Editing an antibody Fv against a Sphingobacteriaceae HTH domain-containing protein

The starting design is an antibody Fv spanning helices and strands of a helix-turn-helix (HTH) domain-containing protein from Sphingobacteriaceae. The structures and binding changes described here are all computed, with none measured.

Target sequence: MRSKINLYESLDYLISSSSTGTRKELANKFGVSERTISRYLEMMNENGAAIRYNRLKRSFCYQKPGRFIVALEFRPSI

Starting design: VH: QVQLVQSGAEVKKPGSSVKVSCKASGYTFTEFNINWVRQAPGQGLEWMGEIDPLDGEAYYNEKFKAKATITADKSTSTAYMELSSLRSEDTAVYYCARERKETSDELAYWGQGTTVTVSS VL: DIQMTQSPSSLSASVGDRVTITCRASQDIDESLNWYQQKPGKAPKLLIYYADDLTSGVPSRFSGSGSGTDFTFTISSLQPEDIATYFCQQETDGTITFGGGTKVEIK

Binder residues carry HC or LC for heavy or light chain, and unprefixed residues are the target's. Numbering runs sequentially along each chain, without an antibody scheme.

The LC lies mainly over the helices, where LC E31, LC D52 and LC D53 form salt bridges with R35, and LC E91 with R23. On the other side, HC D52 pairs with R52, while HC E50 and HC D105 hold R55. Amid these charges, HC T103 rests on hydrophobic L41, I51 and F60.

The predicted outcome of LC D53E with LC G94E is an improvement. The longer LC E53 reaches R39 as well as R35, and LC E94 keeps glycine's backbone hydrogen bond to R55 while adding T22 packing and a salt bridge to R58. Nearby, R23 passes from LC E91 to LC D93. Pairing more arginines plausibly helps, and this variant becomes the working design.

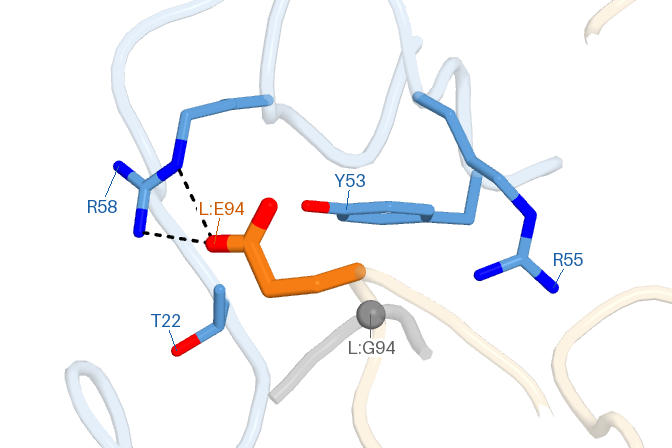
LC G94E beside T22, Y53, R55 and R58, with the old side chain gray, the new one orange and target residues blue. The close-ups each come from a single predicted structure, whose polar contacts are dashed; the text follows the consensus of the predictions, so the two can differ.

With HC E57N, HC D105T and LC E94S, affinity is estimated to be lower than the working design's. HC N57 stays on L56 but loses the hydrogen bond to N54, and the other edits give up salt bridges to R55 and R58. Removing acids around this basic stretch is the likely cost.

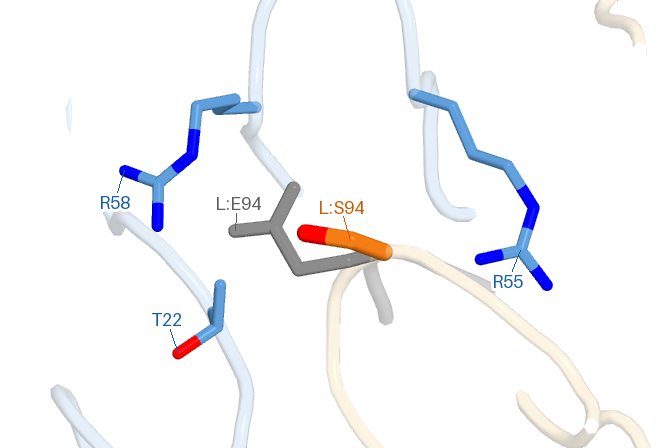
LC E94S with T22, R55 and R58.

Given HC T103Y and LC D93Y, modelled engagement wanes. HC Y103 leaves I51 and spreads onto S38 and E42, which loses neighbouring binder contacts. LC Y93 gives up the R23 salt bridge and finds no lasting partner. One or both rings may be too bulky.

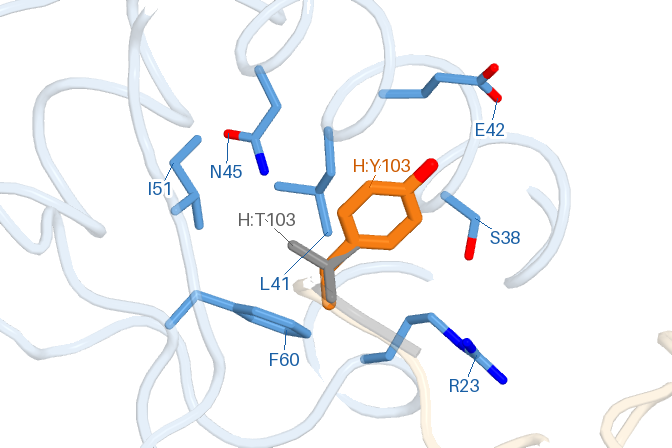
HC T103Y among S38, L41, E42, I51 and F60.

The computed effect of HC K101H, LC D93E and LC E94G on binding is a reduction. HC H101 still lies against E42, but LC E93 trades T22, R23 and Y53 for K24, and glycine cannot pair with R58. The loosened LC loop seems the likelier cause, even though LC E91 recovers R23.

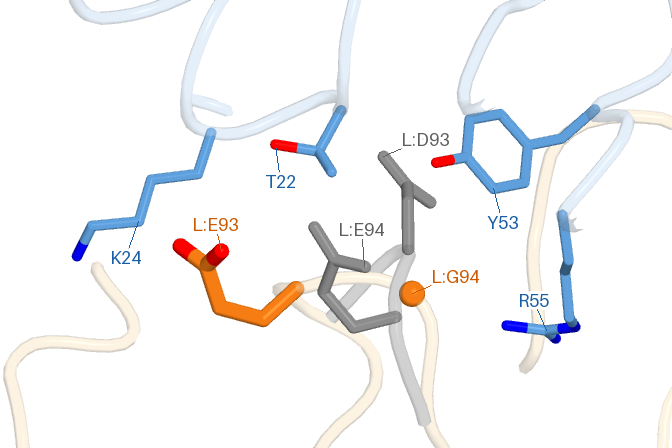
LC D93E and LC E94G near T22, K24, Y53 and R55, with the old binder overlaid on the new pose.

For HC K101G, LC S32Q and LC I96V, the predicted outcome is a loss. HC G101 has no side chain to lay against E42, and LC Q32 touches E34 without serine's hydrogen bond. Either could matter, while LC V96 only grazes R55, as isoleucine does.

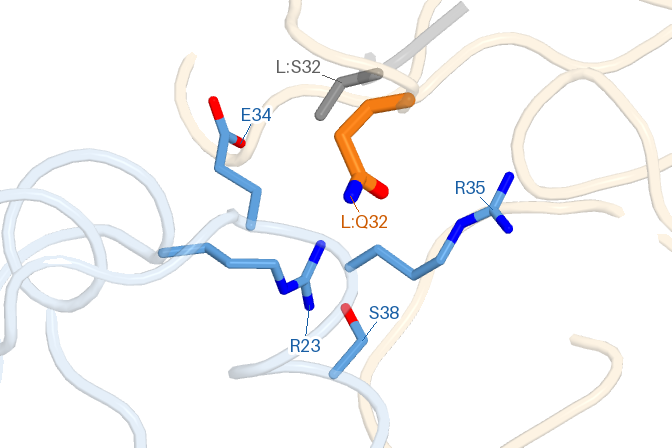
LC S32Q with R23, E34, R35 and S38.

The variant with HC E57H, LC D30T and LC S32H has a lower estimated affinity. LC T30 removes a like charge beside E34, and LC H32 keeps its hydrogen bond there. HC H57, however, lets go of N54 and L56, and LC Y50 loses contacts with S38 and E42, which may outweigh that relief.

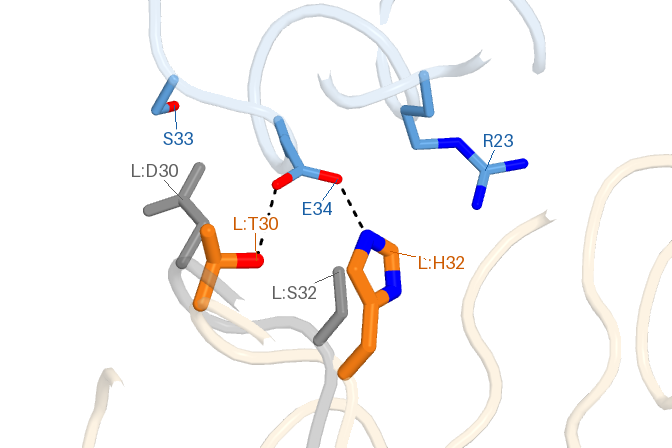
LC D30T and LC S32H beside R23, S33 and E34.

With HC D52W and LC Y50S, predicted engagement weakens. Tryptophan leans on R52 and Q63 but cannot replace the R52 salt bridge. Serine keeps the backbone bond to R35 while losing tyrosine's packing on R35 and S38 and its hydrogen bond to E42. Both sites plausibly contribute.

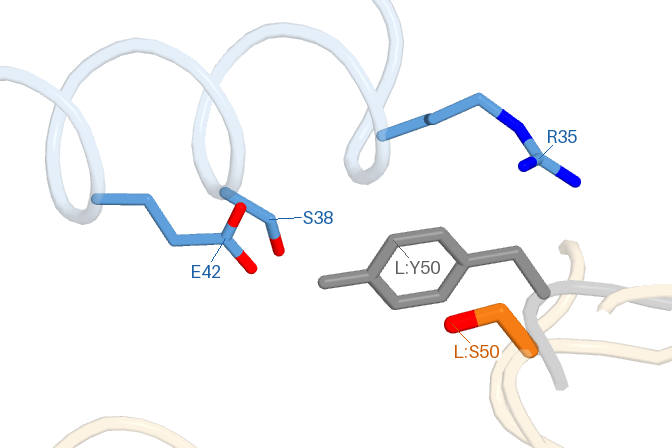
LC Y50S with R35, S38 and E42.

The modelled effect of HC R100L, LC D28P and LC T92S is about neutral, so the working design stands. HC L100 drops the E42 salt bridge, LC P28 preserves the backbone bond to K24, and LC S92 gains a hydrogen bond to E34. These changes may cancel, or each may matter little.

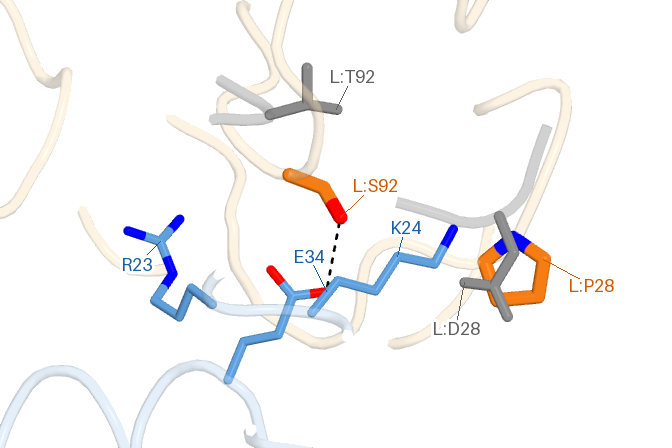
LC T92S and LC D28P near R23, K24 and E34.

The predicted outcome of LC D30R with LC E53V is a large loss. Arginine might seem a natural partner for E34, yet it forms no salt bridge there and hydrogen-bonds to N28 instead. Valine abandons the bridges to R35 and R39, and LC E31 loses its own to R35. Breaking up this acidic cluster is probably the main damage.

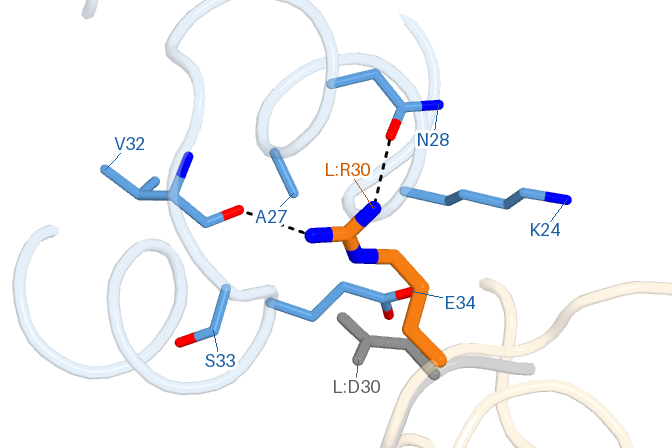
LC D30R with K24, N28, S33 and E34.

With HC E102P and LC D93M, affinity is estimated to be higher, and both edits enter the working design. Proline keeps the packing on R52. Methionine settles against T22, R23, Y53 and F60, while LC E91 takes over the R23 salt bridge and LC S32 adds a hydrogen bond to that arginine. A flexible, nonpolar side chain apparently fits here without leaving R23 unpaired, though proline's share is unknown.

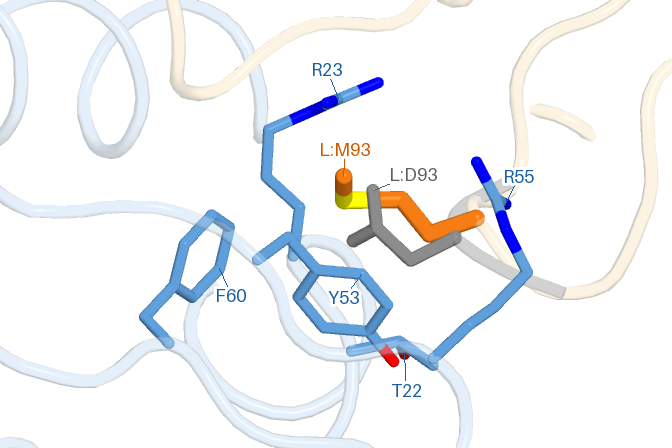
LC D93M among T22, R23, Y53, R55 and F60.

Under HC N33K, HC E50Q and HC R100S, modelled engagement persists essentially unchanged, and the edits are left behind. HC K33 bonds to the Y53 backbone instead of R52, and HC Q50 holds R55 by a hydrogen bond in place of a salt bridge. HC S100 loses E42, again suggesting that this pairing is dispensable.

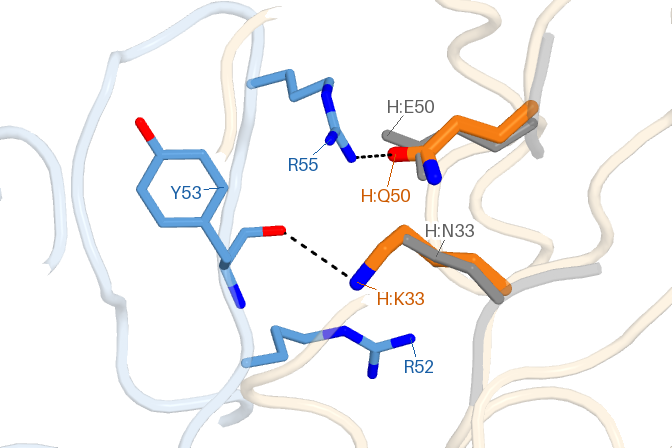
HC N33K and HC E50Q beside R52, Y53 and R55.

The computed effect of HC E31S, HC D55N and HC E99F is an improvement, and all three are carried forward. HC S31 keeps the backbone bond to R52, HC N55 remains without a stable partner, and HC F99 merely brushes R55. The contacts do not explain this gain.

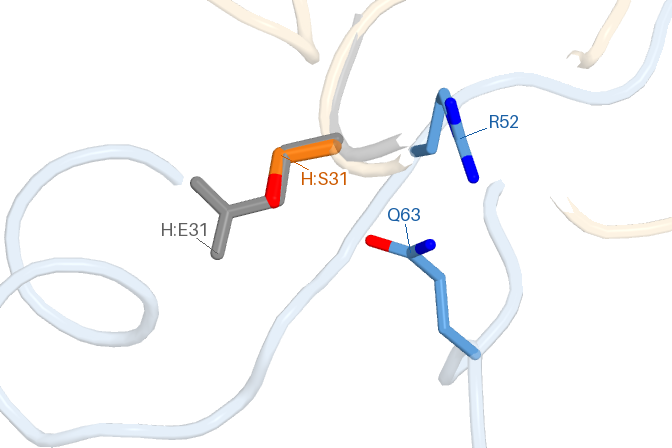
HC E31S with R52 and Q63.

For HC L54E with HC T103V, the prediction is no real change, and neither is kept. HC E54 stays at the fringe of R52 and Q63. Valine, close to threonine in shape, covers the same L41, I51 and F60, so the hydroxyl looks unnecessary.

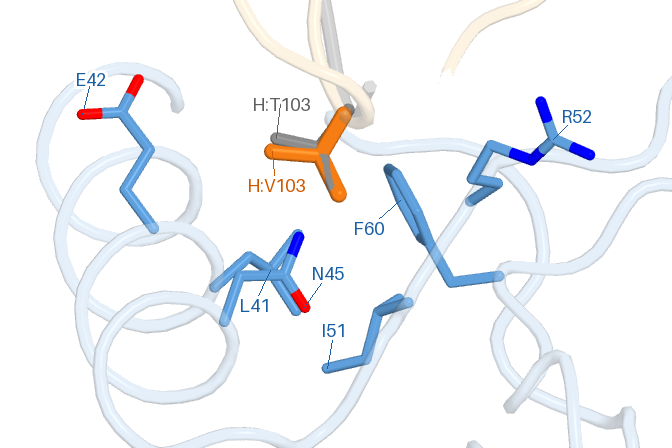
HC T103V with L41, I51 and F60.

The variant with HC K101S and LC T95P has a lower estimated affinity than the working design. HC S101 loses E42. Neither residue at LC 95 holds the target, but LC M93 comes away from T22, R23 and Y53, suggesting that proline reshapes the loop.

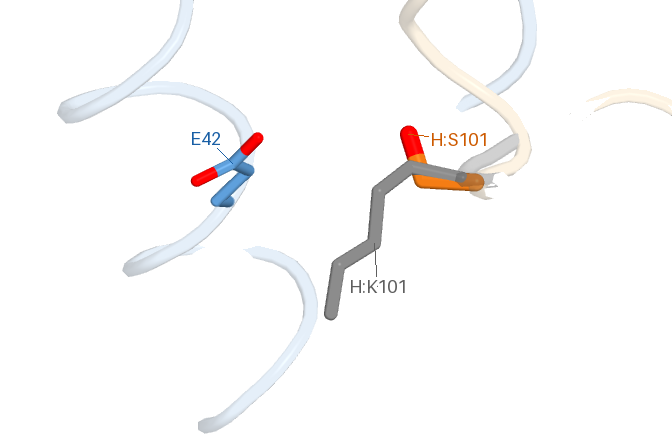
HC K101S beside E42.

With HC N33Y and HC T103V, predicted engagement holds about level, leaving the working design in place. Tyrosine exchanges the R52 hydrogen bond for one to the Y53 backbone and lies against both residues. Valine again preserves the hydrophobic contacts, so the exchange appears even.

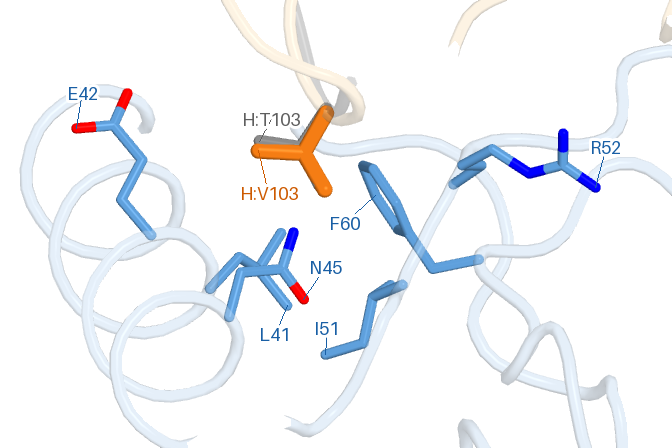
HC T103V among L41, E42, N45, I51, R52 and F60.

The modelled effect of HC D105K, LC I29N and LC Y50L on binding is a large reduction. HC K105 puts a positive charge beside R55 in place of a salt bridge, and HC contacts with N54 and L56 disappear. That repulsion is the likeliest cause, although LC L50 also loses S38. LC N29 remains marginal to E34.

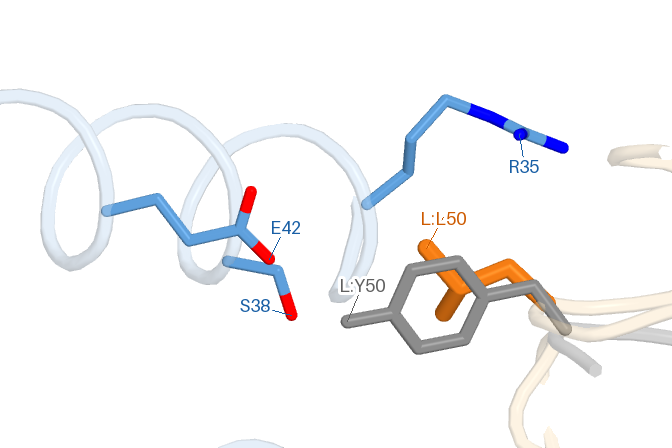
LC Y50L with R35, S38 and E42.

The predicted outcome of HC E57Q with HC T103V is essentially no change, and the variant is not adopted. Valine packs as before, and glutamine retains both the N54 hydrogen bond and the L56 contact. Since asparagine and histidine each lose that bond, reach and shape seem to matter more than charge here.

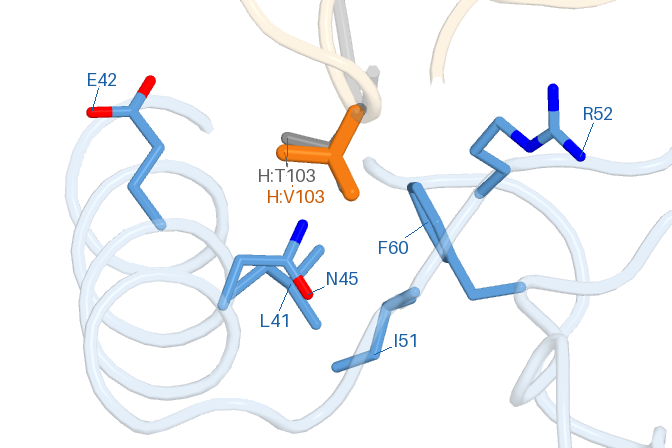
HC T103V near L41, I51, R52 and F60.

With HC N33Y and LC S32N, affinity is estimated to be close to that of the working design, which stands. Tyrosine again bonds to the Y53 backbone, and asparagine reproduces serine's hydrogen bonds to R23 and E34. LC D28 loses a salt bridge to K24 with no evident net cost.

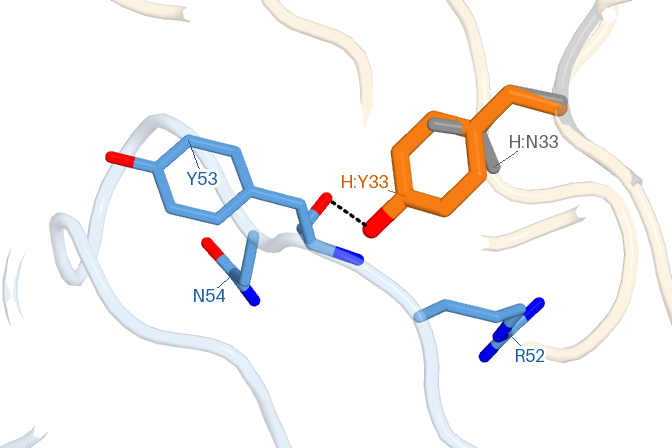
HC N33Y with R52, Y53 and N54.

The best design therefore carries HC E31S, HC D55N, HC E99F, HC E102P, LC D53E, LC D93M and LC G94E. It is predicted to bind far better than the start, with a confidently modelled interface.

Final design: VH: QVQLVQSGAEVKKPGSSVKVSCKASGYTFTSFNINWVRQAPGQGLEWMGEIDPLNGEAYYNEKFKAKATITADKSTSTAYMELSSLRSEDTAVYYCARFRKPTSDELAYWGQGTTVTVSS VL: DIQMTQSPSSLSASVGDRVTITCRASQDIDESLNWYQQKPGKAPKLLIYYADELTSGVPSRFSGSGSGTDFTFTISSLQPEDIATYFCQQETMETITFGGGTKVEIK

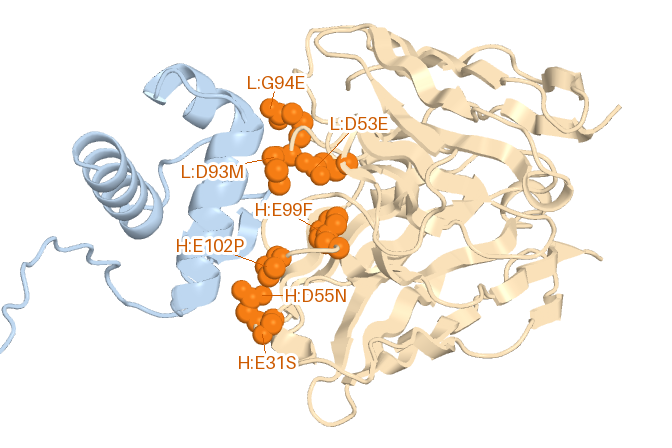
The whole final complex, with the target pale blue, the binder pale orange and side chains that differ from the start as orange spheres.

Against this target, the predictions favor acids placed to meet its arginines: LC E31, LC D52 and LC E53 around R35, with LC E53 also reaching R39, then LC E91 at R23, LC E94 at R58, HC D52 at R52 and HC D105 at R55. Between these they favor moderately sized packing groups, with threonine or valine at HC 103 on L41, I51 and F60, and methionine at LC 93 against Y53 and F60. They also support tyrosine at LC 50, lysine at HC 101, glutamate or glutamine at HC 57, and serine or asparagine at LC 32.

Because the edits come in groups, these individual preferences remain inferences. The strongest predicted warnings are against putting a positive charge beside R55 and stripping acid from R35 and R39. Tyrosines at HC 103 and LC 93, and proline at LC 95, also appear only in variants predicted to bind less well.